Q: Which surface does this 74-residue minibinder cover on its target, a HAD domain-containing protein from Chitinophaga?

Target sequence: MKKYILLDIDGVMVPANSWKPPDLDADGFYRFSPVASDQLQWLLVKTAATIILTTSHRTRYSSLQWTEILRRRISAVKDVFTLDDVFNPTSTFHDPTGAVKGSEETGSPLKVHPLFVDSRLVDVAKWAEQFGSYDYVIIDDDSSLNLLAPGVKKHWVKTAPGIGLNDLAAATALEILTFGGK

Starting binder: SKQILIDFAELLLELFGPEHLREILKDPETRQAMKREGAKAFARKFPEKEAEFAGVEISDEELIAAVERVLARQ

A model of the two together, with the target as the first chain:
Amino acid sequence: MKKYILLDIDGVMVPANSWKPPDLDADGFYRFSPVASDQLQWLLVKTAATIILTTSHRTRYSSLQWTEILRRRISAVKDVFTLDDVFNPTSTFHDPTGAVKGSEETGSPLKVHPLFVDSRLVDVAKWAEQFGSYDYVIIDDDSSLNLLAPGVKKHWVKTAPGIGLNDLAAATALEILTFGGK
Amino acid sequence: SKQILIDFAELLLELFGPEHLREILKDPETRQAMKREGAKAFARKFPEKEAEFAGVEISDEELIAAVERVLARQ
């Protein structure tokens, strides 16, 4: 069964720094923490997981551009998709040769209460409504994810935003991807 | 005042349902997230009350009491 990493960038790959903006790499996007990059590399080698970007930055680039951006920083990266690709049934995410097979025919409607404003909580809840039975982990620092239903919340690896993805968080993520959040 | 807290608690019940809402109330960090996300939804449902609600600081004790009162009406 394919494995998925719902990956945030701010507070995960790019730790928060209150006194200066993040450094930029040559492609114009943020330089990743060396620790976070090493840990994501290790996790991808172990799991061959597909990256689904949840970041607020996700609208800045196409999935092809995101693949180049992430692969430049982390060599084990293959294809990168965004949540926008996941929720668009015509995107390459749904290509039978390389994408998650969504339950499009059941059309599990995104049953997030309409009064929720677009947010990380809403995005993750929508993923779980359609793909909650898949092997996935959520790596994210956003405290609104405390409001996730228990069956979804057990897939969450909360990072401290000033630290980001470290060896403990990556080990927890591997455990979740291996044992299905059991 | 107290009615705005009851309105907020009614909204939280609508958003989460009774069983999930009871579980959320148990943890302080989760209560803070609920206040924040609930406030966004409250502004959407009651735009005319947004300014009054923004001026209210809701303690954990007040939040728990309001939610328990609303749950008791079920």

A: It covers a largely hydrophobic patch formed by the target's Leu115, Phe116, Leu147 and Ala149, alongside the polar His113, Ser143, Ser144, Asn146 and Lys158. The binder meets it with its first three helices. All structures and binding effects here come from computation rather than measurement.

Q: The first step is F16Y+E29R. The binder's Phe16 rests against the target's Phe116 and Leu147, while its Glu29 hydrogen-bonds to Asn146 and forms a salt bridge with Lys158. What happens?

A: The pair is predicted to diminish binding, so the starting design remains the reference, meaning the best so far. No reliable pose emerges. A hydroxyl among hydrophobic groups and a positive charge facing lysine could both hurt, but this step cannot separate them.

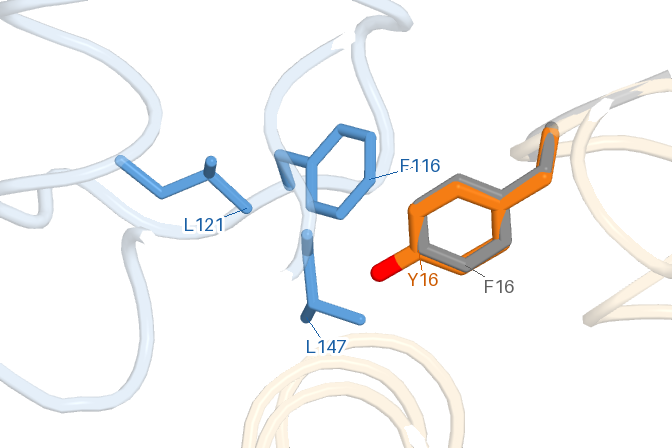
F16Y, with the variant laid onto the earlier pose, shows the old side chain in gray, the new in orange, and target Phe116, Leu121 and Leu147 in blue. Here and below, any dashes link polar atoms that lie close in one sampled model; only those that persist from model to model count as bonds in the text.

Q: What about F16Y alone, at that same contact with Phe116 and Leu147?

A: The predicted effect is negative, again with an uncertain pose. Tyrosine is thus unfavorable by itself, perhaps because its hydroxyl is crowded or buried without a partner. The effect of E29R alone remains unknown.

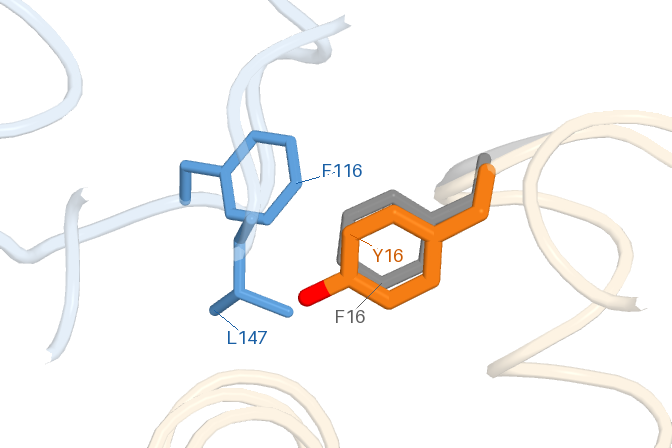
F16Y is shown beside target Phe116 and Leu147.

Q: Glu14, in the binder's first helix, lies against the target's His113 and hydrogen-bonds to it. How does E14I fare?

A: It is predicted to diminish binding, and the binder cannot be placed with confidence. Isoleucine has no side-chain atom that can accept a hydrogen bond, which may be what His113 needs.

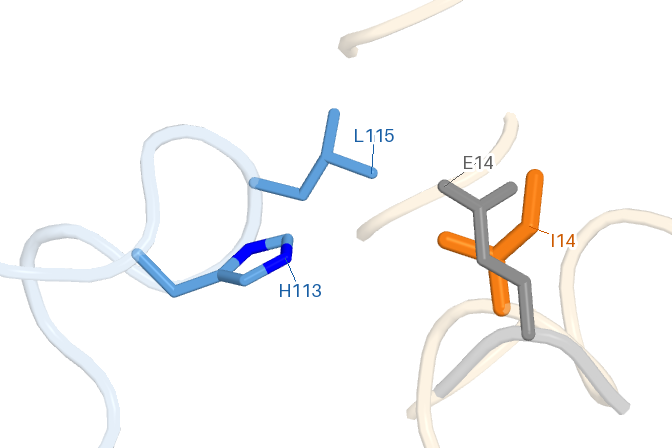
E14I appears with target His113 and Leu115.

Q: The binder's Thr30, in helix three, sits against the target's Asn146. What does T30S do?

A: It is predicted to boost binding and becomes the reference. Ser30 only grazes Asn146, Leu147 and Lys153, and two hydrogen bonds disappear: binder Glu29 to Asn146, and binder Arg44 to the Phe116 backbone. These contacts don't explain the gain, though shedding a methyl group may ease a tight fit.

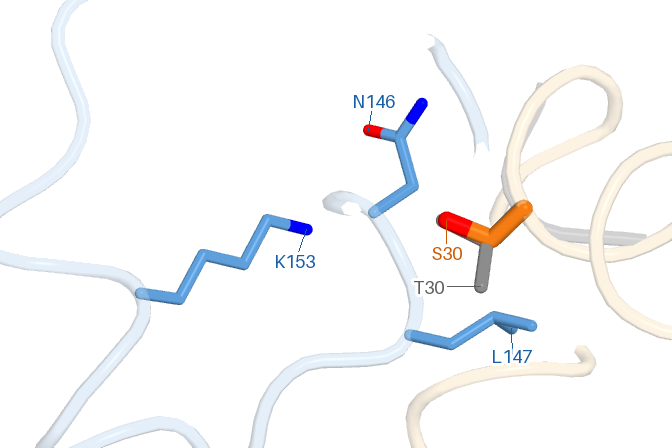
T30S is drawn with target Asn146, Leu147 and Lys153.

Q: In helix two, the binder's His20 hydrogen-bonds to the backbone of the target's Leu147 and Leu148 and touches Ala149. What comes of H20Y?

A: The predicted effect is strongly negative, with no dependable pose. Tyrosine is longer and lacks histidine's ring nitrogens, so it probably cannot make the same backbone bonds in that space.

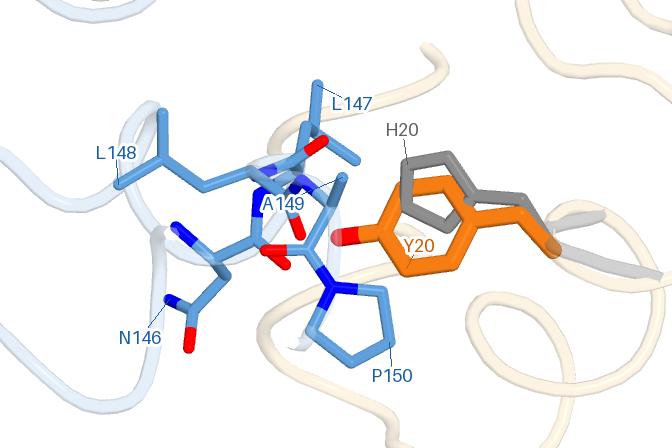
H20Y, with the variant laid onto the earlier pose, is shown beside the target stretch from Asn146 to Pro150.

Q: Arg69, in the binder's fifth helix, has no lasting contact with the target. And R69E?

A: Predicted binding is essentially unchanged, and the reference stays. Glu69 makes no steady contact either, so the reversed charge is probably too remote to matter.

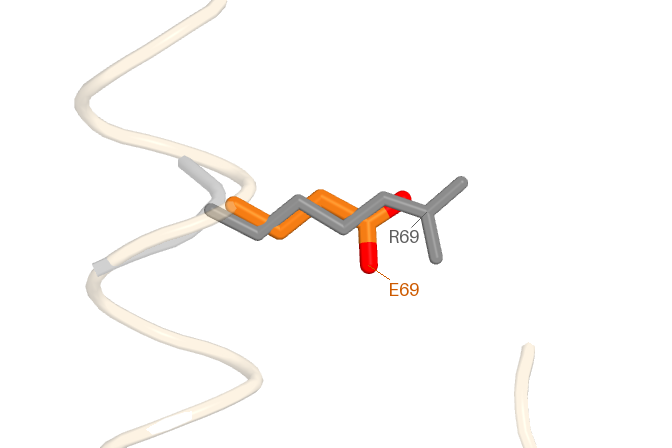
R69E is shown with the old binder laid onto the new pose and no target residue close enough to draw.

Q: Next is H20G+S30T. The binder's His20 bonds to the target backbone at Leu147 and Leu148, and Ser30 brushes Asn146, Leu147 and Lys153. What is the result?

A: Together they are predicted to diminish binding sharply, and the pose is unresolved. Glycine removes the histidine's bonding ring and can loosen a helix, while threonine undoes the earlier gain. Both may contribute, in unknown shares.

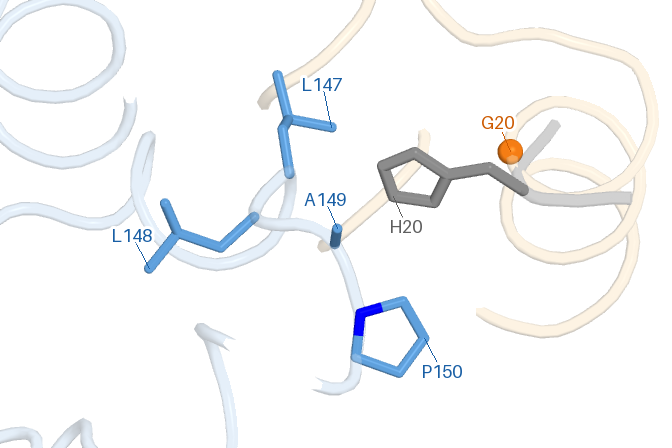
H20G, with the variant laid onto the earlier pose, appears with target Leu147, Leu148, Ala149 and Pro150.

Q: In the reference, the binder's Phe16 leans on the target's Leu147. How does F16T turn out?

A: Its predicted effect is negative. Thr16 keeps no steady hold on the target, although the binder's Met34 now presses against Leu147. With tyrosine also disfavored, the position seems to suit a large, wholly nonpolar side chain.

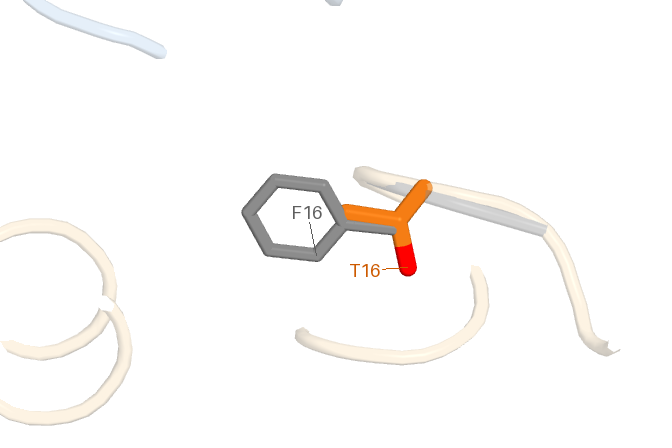
F16T is shown with the old binder laid onto the new pose and no target residue within drawing range.

Q: That Met34, in helix three, only just reaches Leu147 in the reference. What follows from M34A?

A: The predicted effect is positive, and M34A joins T30S in the reference. Ala34 touches Leu147 just as lightly, so contacts offer no explanation. Alanine favors helices, and removing a long, flexible side chain might help the binder settle.

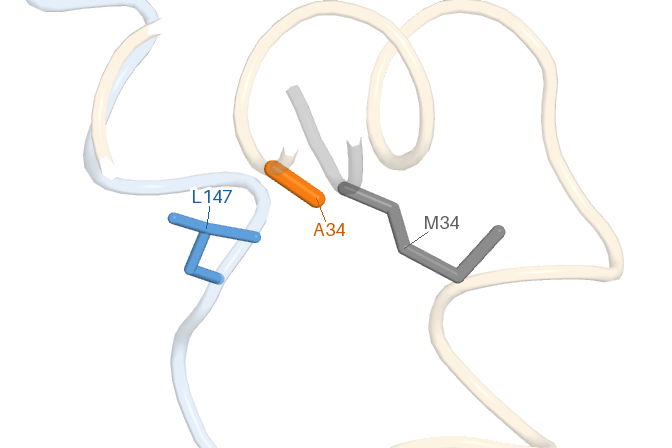
M34A is drawn beside target Leu147.

Q: The binder's Gly55, in helix four, has no regular partner on the target. What does G55A bring?

A: The prediction is neutral, so the edit is not kept. Ala55 also stays clear of the target, and any helix stabilization does not show in predicted binding.

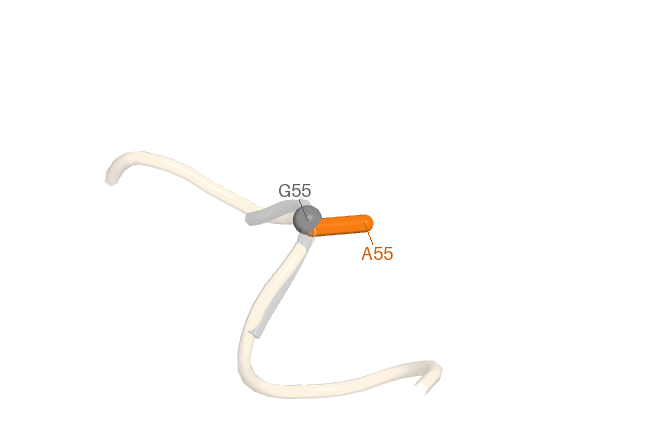
G55A is shown with no target residue near enough to include.

Q: And A9G, where the binder's Ala9 sits in helix one without a steady target contact?

A: Predicted binding is about the same, leaving the reference as it is. Gly9 gains no contact, and the helix apparently tolerates the extra flexibility.

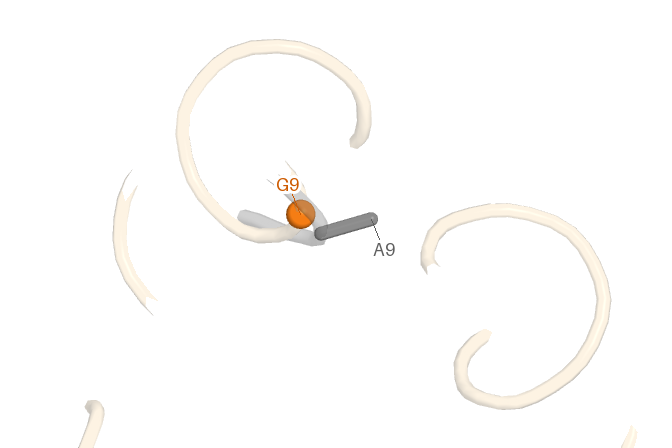
A9G appears without target residues, as none lies close enough.

Q: Arg44, in the binder's third helix, now hydrogen-bonds to the backbone of the target's Leu115 and lies along Val117. What about R44F?

A: It is predicted to diminish binding. Phe44 rests on Leu115 but loses both the hydrogen bond and Val117. Arginine's long, flexible chain and polar tip probably suit this exposed loop better than a rigid ring.

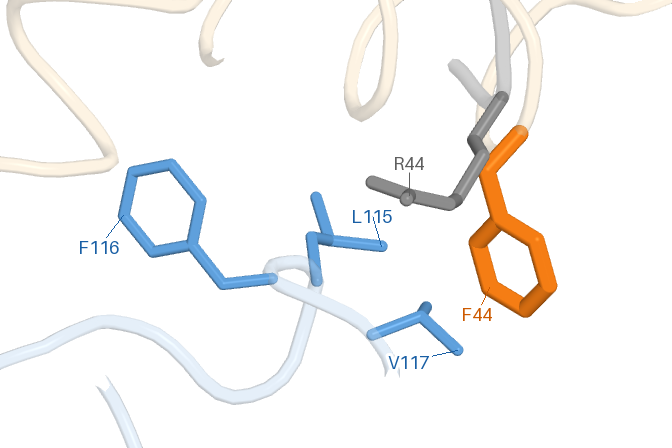
R44F is shown with target Leu115, Phe116 and Val117.

Q: Consider E23F+R36K. The binder's Glu23, in helix two, touches the target's Pro150, and Arg36, in helix three, hydrogen-bonds to Ser143. How do they do?

A: The pair is predicted to boost binding, and both edits enter the reference. Phe23 lies against Pro150 and Lys153, while Lys36 has no stable contact and the binder's His20 loses its bond to the Leu148 backbone. An aromatic face suits proline's ring and lysine's hydrocarbon stem, which could explain the gain, but neither edit is tested alone.

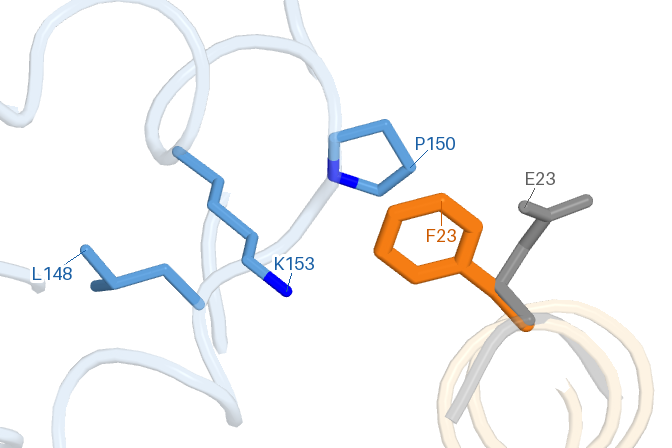
E23F is drawn with target Leu148, Pro150 and Lys153.

Q: The binder's Leu11, in helix one, skims the target's Leu115. What is the effect of L11P?

A: The predicted effect is negative. Pro11 still skims Leu115, but other binder residues shift. Glu14 loses its hydrogen bond to His113 and meets Leu115, His20 gains a bond to the Ala149 backbone, and Glu37 comes near the target's like-charged Asp118. Proline lacks the backbone NH a helix relies on, so it likely distorts helix one.

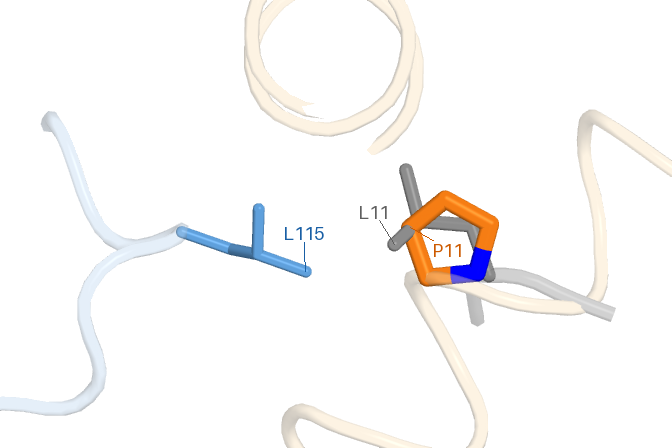
L11P appears beside target Leu115.

Q: The binder's Ser30 now hydrogen-bonds to the target's Lys153 and the Asn146 backbone. What does S30N do?

A: This edit is predicted to diminish binding and is dropped. Asn30 keeps the Lys153 bond and touches Asn146, but the backbone bond is gone. Since threonine also trails serine, the space probably suits a very small polar side chain.

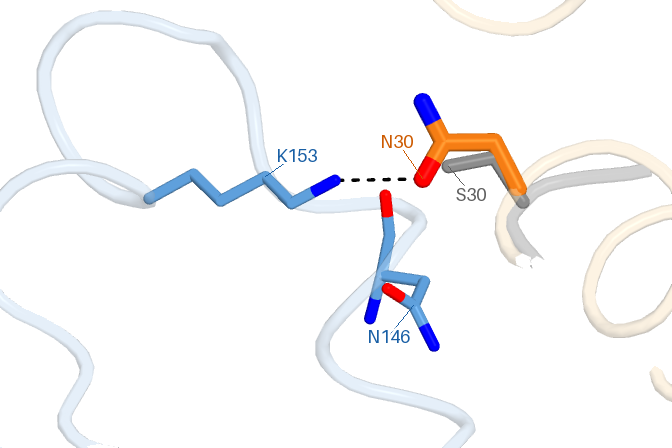
S30N is shown with target Asn146 and Lys153.

Q: Which design is best overall?

A: The one carrying E23F+T30S+M34A+R36K. Its predicted binding is far better than the start's, and its modelled interface is confident.

Final binder: SKQILIDFAELLLELFGPEHLRFILKDPESRQAAKKEGAKAFARKFPEKEAEFAGVEISDEELIAAVERVLARQ

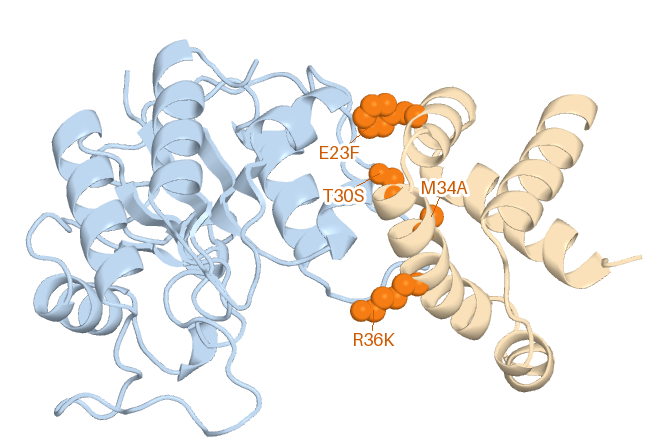
The whole final complex shows the target in pale blue, the binder in pale orange, and side chains that differ from the start as orange spheres.

Q: What does this target want from a binder?

A: The predictions favor a nonpolar center, with the binder's Phe16 against the target's Leu110, Phe116 and Leu147. Binder Leu15 and Ala41 cover Leu115, and Ile24 and Ala33 cover Leu147, though these four are never varied.

Around that center they favor well-fitted polar groups on the binder: Glu14 for His113, His20 for the Leu147 backbone, and the small Ser30 for Lys153 and the Asn146 backbone. Arg44 supplies reach across Leu115 and Val117, and Glu29 keeps its salt bridge to Lys158. Alanine is preferred to methionine at 34, and Phe23 over Pro150 is favored at least in company with Lys36. Positions 9, 55 and 69 tolerate the edits tried.

The predictions argue against hydroxyl-bearing side chains at binder position 16, isoleucine at 14, tyrosine at 20, phenylalanine at 44, side chains larger than serine at 30, and proline at 11 in the first helix.